Client: The site centers on a loop proline, set between a leucine and a glycine, in the Gll0240 protein from Gloeobacter. My binder is a nanobody, numbered sequentially along its chain.

Target: MSAANHRILCTALAAALSLAACGAPKYQPNNRTLPVSKAEYGERWPLAVQSGALDCPLPGAVVLKADGKTYALNGTAESTAKYQLVDGILTANPSGGKVDSQTKIALLQPLVDAGLQLCTD

Starting design: DVQLVESGGGLVQPGGSLRLSCAASESIFGKRPMAWYRQGPGEQRELVAVILSPRYIYYADSVKGRFTISRDNAKNMVYLLMSNLRPEDTAVYYCNRDGWPPWGQGTQVTVSS

Folding the sequences together gives this model.
């Protein structure tokens, strides 16, 4: 049906190291995580944990692995219901209650942007 | 503020097709995921499909092979082509940028035998 999305043709051309031109499946999770830390991010670090690893387990779902837990960093990850809510480890949220989405977007944007790099070419 | 308007829903018979559209009021599509969600009667909203780019798409298992998500960043549009519809696909369908409030009014899809 969507023939453009199932381009199975692998080109033998060495086109600038971009080998994903074939009609591969629409998505395969990459196996890479990205270490991140408070030391690296400085004052923009929004979390009570000192470090963790970013991952993109689903297209557009950014998570942080820290202290043996996996936290949803954006709404796409939250909506899967597979991950811990980040609200309780935001340093701006000492009560540990729910935090509104506008606040989470503002605090988490640098980490989400970095995590999204794991999902795209 | 981003405003999301869903359209294209309706009443169809099982096995039928519908194409849903989502218009956004701001040009924010190129760097953020866009998704379709649905909420059936008395149910929690569930993720249906997510698109970040043409090469990075997720489908819930219940819709794989029947639904196709796409986006047009120049027009700030997201689409959901639904084929081979079943009664269990009956729901209000919502599009959303990051899976976070606010939500639009949604568009009702009813598949009735």
């Amino acid at each position: 049906m969507s023939a453009a999305n199932h381009r199975i043709l692998c080109t033998a051309l060495a086109a600038a190291l971009s080998l994903a031109a074939c009609g591969a499946p629409k998505y395969q999770p990459n196996n890479r995580t990205l270490p991140v830390s408070k030391a690296e991010y400085g004052e923009r670090w929004p979390l009570a944990v000192q470090s963790g690893a970013l991952d993109c387990p689903l297209p557009g779902a950014v998570v942080l692995k820290a202290d043996g837990k996996t936290y949803a960093l954006n709404g796409t990850a939250e909506s899967t219901a597979k991950y811990q809510l980040v609200d309780g480890i935001l340093t701006a949220n000492p009560s540990g209650g729910k935090v509104d989405s506008q606040t989470k977007i503002a605090l988490l944007q640098p980490l989400v942007d970095a995590g999204l790099q794991l999902c795209t070419d | 503020d981003v405003q999301l308007v869903e359209s294209g829903g309706g009443l169809v018979q099982p096995g039928g097709s519908l194409r849903l559209s989502c218009a956004a009021s701001e040009s924010i599509f190129g760097k953020r995921p866009m998704a379709w969600y649905r909420q059936g009667p008395g149910e929690q909203r569930e993720l249906v499909a997510v698109i970040l780019s043409p090469r990075y798409i997720y489908y819930a298992d219940s819709v794989k092979g029947r639904f196709t998500i796409s986006r047009d960043n120049a027009k700030n549009m997201v689409y959901l082509l639904m084929s081979n519809l079943r009664p269990e696909d009956t729901a209000v369908y919502y599009c959303n940028r990051d899976g976070w409030p606010p939500w639009g009014q949604g568009t009702q899809v009813t598949v009735s035998s």

Consultant: That proline is target P59. Every structure and binding outcome here is computed, not measured. Each step is compared with the baseline, the best design so far. Mutations are always in the binder, and the residues they contact are the target's.

Client: In CDR2, I57 only grazes target P59. Should I prioritize I57K?

Consultant: No particular reason; predicted binding is about unchanged. Lysine grazes P59 too, so this position probably contributes little. Elsewhere, some packing appears while a salt bridge and some hydrogen bonds go. The baseline stays.

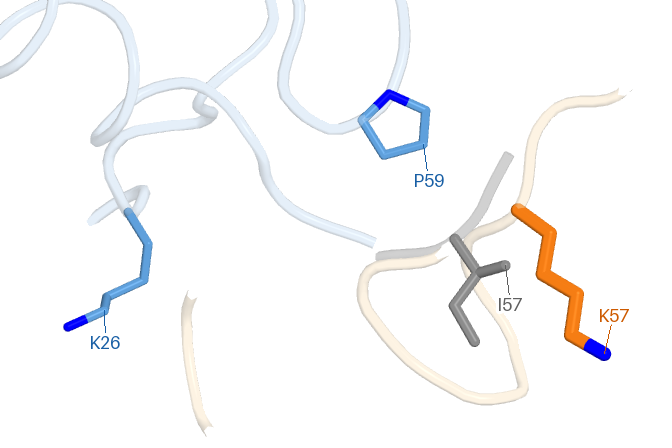
I57K near target K26 and P59, with the old side chain gray, the new one orange and target residues blue. Here and below, any dashes link polar atoms that lie close in one sampled model; a bond that most other predictions lack is treated as absent in the text.

Client: R55 in CDR2 brushes target D121. In CDR3, D98 hydrogen-bonds backbone to backbone with G75 and T76, while W100 packs against N74, G75, E78, S101, K104 and I105. Does R55F/D98L/W100E still hold on as well?

Consultant: No, it is predicted to hold on far less well, with no reliable pose. Trading a broad ring for a charged glutamate could be costly, but the mutations cannot be separated here.

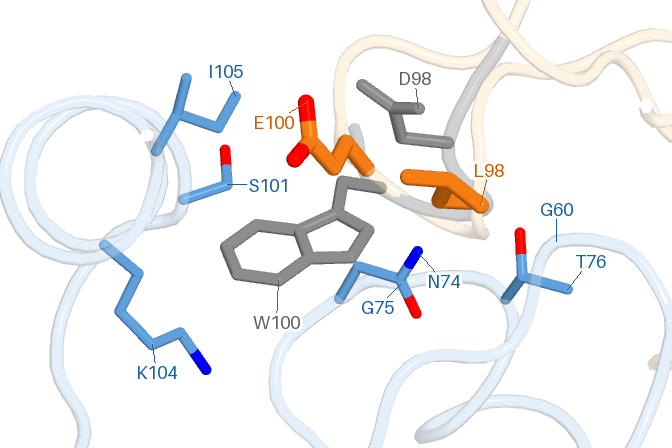
W100E and D98L laid onto the earlier pose, near target N74, G75, T76 and I105.

Client: How does D98L alone alter the interaction, given those backbone bonds to target G75 and T76?

Consultant: The predicted interaction is greatly diminished, and its geometry is uncertain. Leucine keeps the backbone groups, so the side chain evidently matters too. A small polar one probably fits better against the start of this target helix.

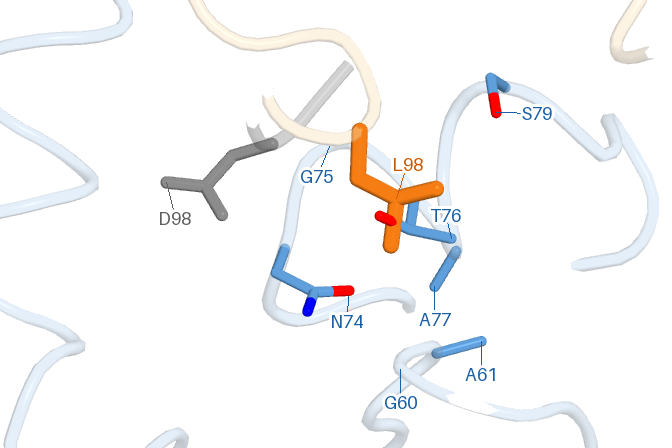
D98L laid onto the earlier pose, near target N74, G75 and T76.

Client: Y56 in CDR2 lies against target P59, C119, T120 and D121. D98 has its backbone bonds, and G99 skims G75 and T76. What's the outcome of Y56D/D98I/G99E?

Consultant: A predicted reduction, with no trustworthy pose. Losing the tyrosine ring, replacing D98 and adding acids near target D121 and E78 could each contribute.

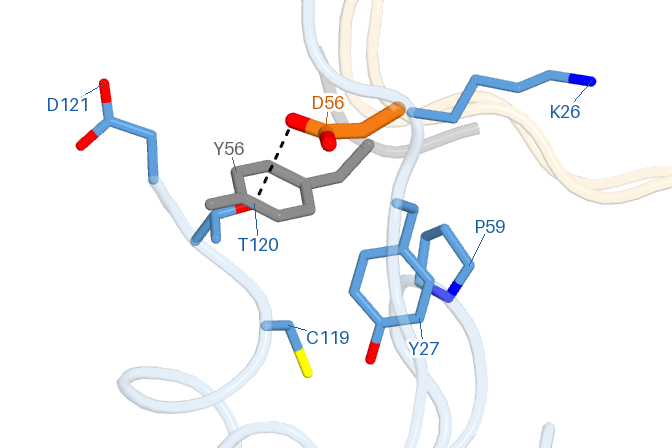
Y56D near target P59, C119, T120 and D121.

Client: Back at I57, with its faint touch on target P59, might I57V bind more poorly?

Consultant: No; predicted binding is similar. Valine makes the same marginal contact, with minor rearrangements elsewhere. As with lysine, the position seems tolerant, and the starting design remains the baseline.

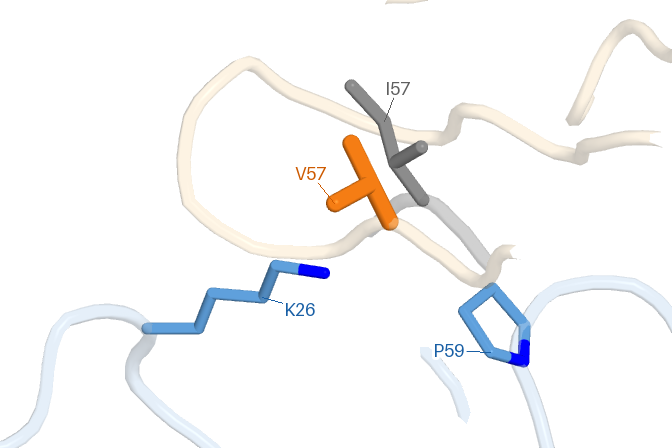
I57V near target K26 and P59.

Client: W100 spans target N74, G75, E78, S101, K104 and I105. Does W100S hold on more tightly?

Consultant: Seemingly not; its predicted grip loosens, and no convincing pose emerges. Serine is probably too small to cover the surface that tryptophan bridges between the target's helices.

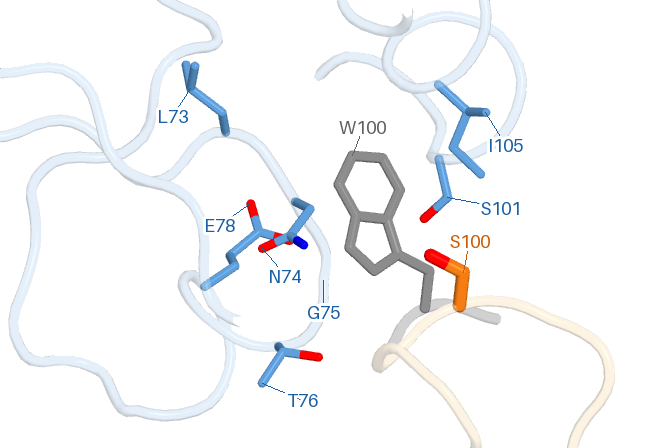
W100S near target N74, G75, E78, S101 and I105.

Client: I28 in CDR1 has no consistent contact, V50 in CDR2 just reaches target P59 and T76, and P101 in CDR3 makes a backbone hydrogen bond to target S101. Should I prioritize I28S/V50I/P101L?

Consultant: Yes; predicted binding rises sharply, making this the new baseline. I50 packs against P59 and T76, S28 still has no stable contact, and L101 brushes I105. Framework L47 settles onto target S79 and T80, although binder R32 loses its salt bridge to D113 and Y37 its hydrogen bond to S79. Isoleucine's extra carbon plausibly fills a gap, but no mutation can be credited alone.

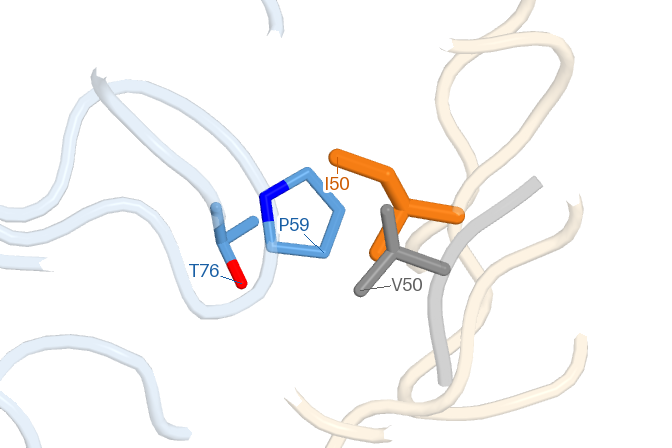
V50I beside target P59 and T76.

Client: L52 in CDR2 rests on target C119. Does L52P still hold on as well?

Consultant: No, it is expected to hold on much less well, and cannot be placed with confidence. Proline shortens the side chain and restricts the backbone, so it may both lose C119 and distort CDR2.

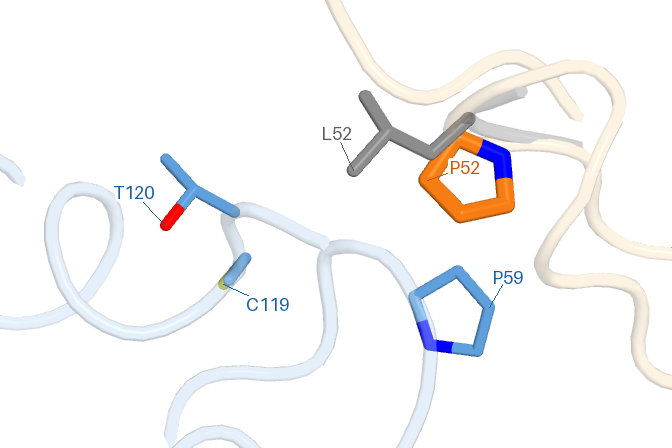
L52P laid onto the earlier pose, near target P59, C119 and T120.

Client: D98 now packs against target N74 and G75 and hydrogen-bonds to the backbone of G75 and T76. How does D98E alter the interaction?

Consultant: It is greatly diminished in the prediction. Glutamate keeps N74 and has backbone-to-backbone bonds with G75 and T76, but no longer packs on G75. Binder L47 leaves S79 and T80, while binder R32 regains D113. The charge is the same, so the longer side chain probably disturbs a close fit.

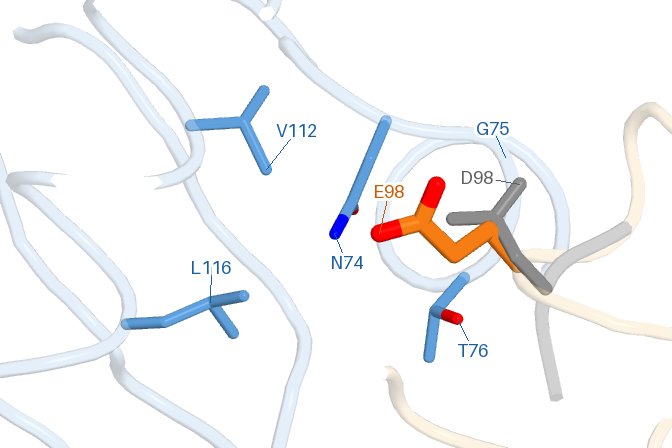
D98E near target N74, G75 and T76.

Client: P33 in CDR1 sits against target P59 and G60, Y58 in CDR2 against L58, P59 and K82, and D98 bonds to G75 and T76. What's the outcome of P33K/Y58L/D98A?

Consultant: A large predicted reduction, without a dependable pose. Rings around P59 disappear together with the aspartate's hydrogen-bonding group, so the blame cannot be divided.

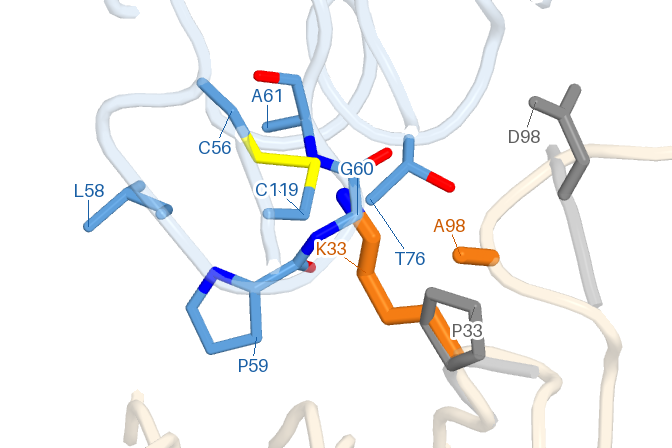
P33K and D98A laid onto the earlier pose, near target L58, P59, G60 and T76.

Client: In this baseline, W100 also reaches target L73 and L108 and hydrogen-bonds to E78. Might W100Q bind more poorly?

Consultant: Yes, far poorer binding is expected, with the pose unresolved. Glutamine can donate a hydrogen bond, but it presumably cannot replace the ring's broad packing against L73, I105 and L108.

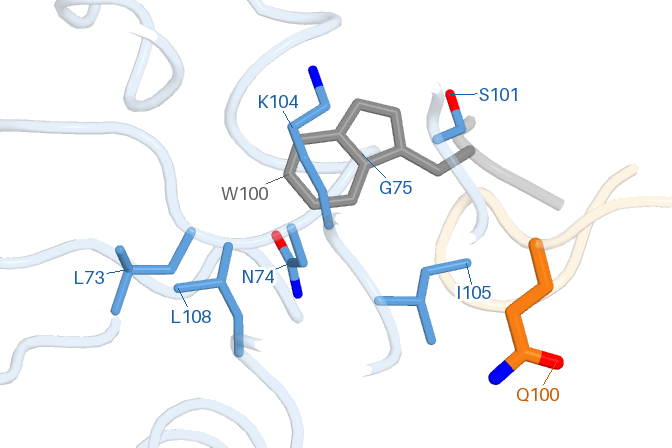
W100Q laid onto the earlier pose, near target L73, K104, I105 and L108.

Client: P33 and Y58 flank target P59, and W100 covers the patch around I105. Does P33I/Y58W/W100Y hold on more tightly?

Consultant: Seemingly not; its predicted grip loosens severely, and no clear pose is found. Keeping positions 58 and 100 aromatic is not enough in this combination. Ring shape may matter, though P33I could also be responsible.

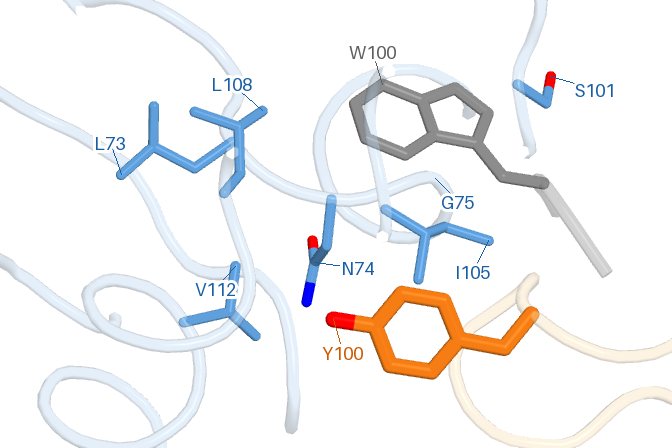
W100Y laid onto the earlier pose, near target L73, I105 and L108.

Client: Y56 packs against target L58, P59, C119 and D121, and hydrogen-bonds to the target's R32 and the backbone of C56. Y58 touches L58, P59 and K82, and D98 bonds to G75 and T76. Should I prioritize Y56V/Y58F/D98Q?

Consultant: No, deprioritize it; predicted binding falls steeply, with no credible pose. Valine lacks tyrosine's reach, phenylalanine drops a hydroxyl, and glutamine lengthens position 98. The last resembles D98E, but its share is unknown.

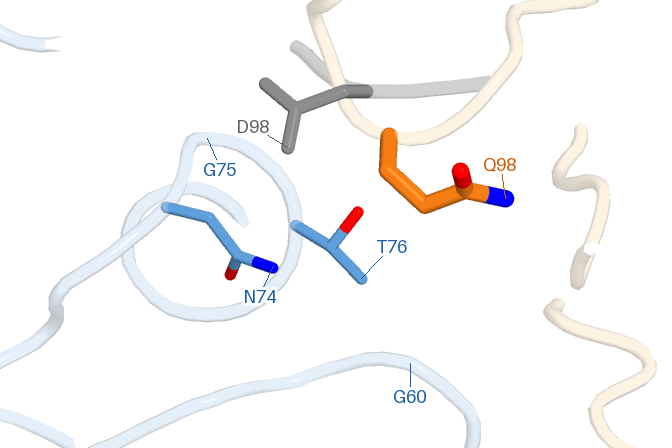
D98Q laid onto the earlier pose, near target N74, G75 and T76.

Client: S53 in CDR2 hydrogen-bonds to target D121, G99 skims G75, T76 and S79, and W100 packs broadly beside E78. Does S53N/G99I/W100G still hold on as well?

Consultant: No, it is predicted to hold on far less well, and its placement is unreliable. Removing the tryptophan side chain is a likely cause, given W100S and W100Q, though the other mutations may add to it.

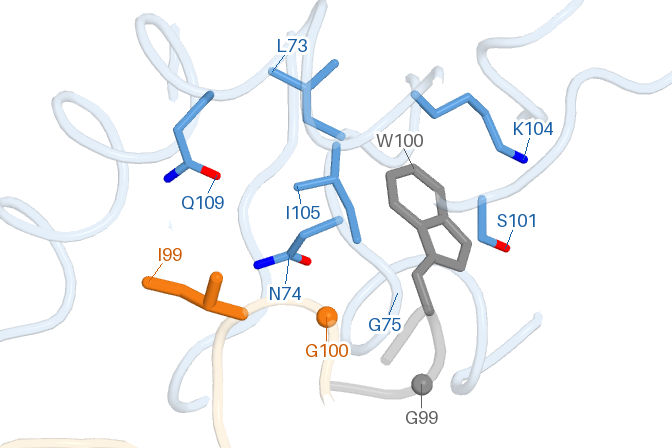
W100G and G99I laid onto the earlier pose, near target N74, G75, K104 and I105.

Client: G99 makes only that light contact with target G75, T76 and S79. How does G99K alter the interaction?

Consultant: The predicted interaction is enhanced, and this becomes the baseline. Lysine packs along G75 and S79 and forms a salt bridge with E78, while binder D98 gains a hydrogen bond to T76. A long, positive side chain seems to reach an acid that glycine leaves unused.

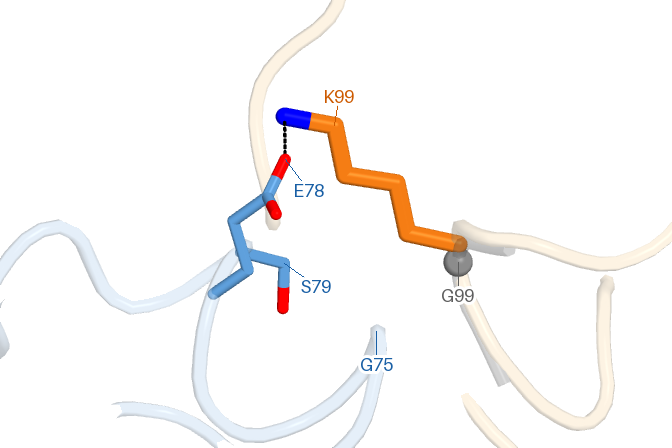
G99K beside target G75, E78 and S79.

Client: I57 grazes target P59, K99 pairs with E78, and W100 covers its patch from L73 to L108. What's the outcome of I57W/K99N/W100D?

Consultant: A large predicted reduction. W57 still only grazes P59, N99 keeps G75 but loses S79 and the salt bridge, and D100 merely brushes I105. Binder D98 gains a hydrogen bond to N74 but stops packing on G75. The lost CDR3 contacts probably explain most of the drop.

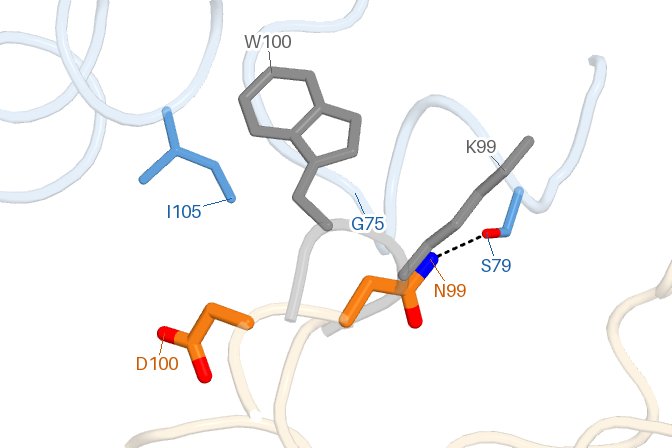
W100D and K99N near target G75, S79 and I105, with the old binder laid onto the new pose.

Client: L52 rests on target C119, Y56 packs against L58, P59, C119, T120 and D121, and L101 brushes I105. Might L52Q/Y56G/L101I bind more poorly?

Consultant: Yes, much poorer binding is expected. Q52 keeps C119 and adds hydrogen bonds to the backbone of G60 and L116, and I101 still brushes I105. G56, however, scarcely reaches P59. Binder L47 also leaves S79 and T80, and D98 loses its bond to the T76 backbone. The missing tyrosine is the likeliest cause, though it is not isolated.

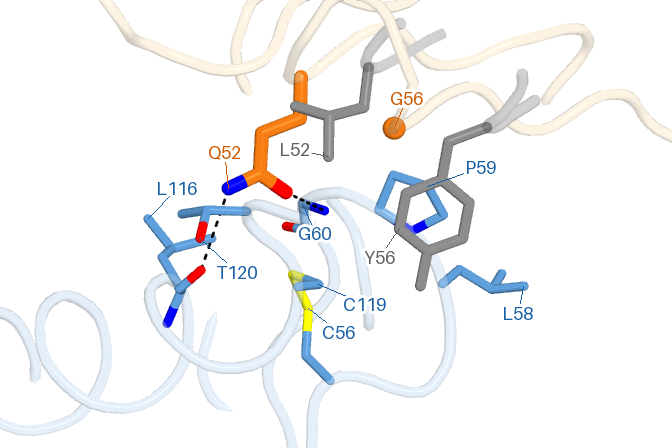
Y56G and L52Q near target P59, G60, L116 and C119.

Client: Which design is best overall?

Consultant: The one carrying I28S/V50I/G99K/P101L. It is predicted to bind far better than the start, with a confidently modeled interface.

Final design: DVQLVESGGGLVQPGGSLRLSCAASESSFGKRPMAWYRQGPGEQRELVAIILSPRYIYYADSVKGRFTISRDNAKNMVYLLMSNLRPEDTAVYYCNRDKWLPWGQGTQVTVSS

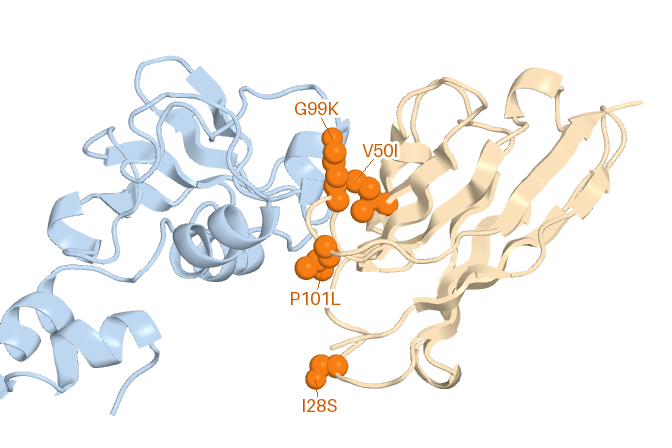
The final complex, with the target pale blue, the binder pale orange and side chains that differ from the start as orange spheres.

Client: What does this target want from a binder?

Consultant: The predictions favor a CDR3 with short, polar D98 against target N74, G75 and T76, positive K99 paired with E78, and the broad ring of W100 reaching L73, I105 and L108. Around target P59 and C119, they favor aromatic and nonpolar packing from binder P33, I50, L52, Y56 and Y58, although most of that evidence comes from combined mutations. Framework Y37 and L47 cover target S79, and position 57 tolerates lysine or valine. The predictions argue against a longer or greasy residue at 98, a small or polar one at 100, proline at 52 and, less certainly, removing the ring at 56.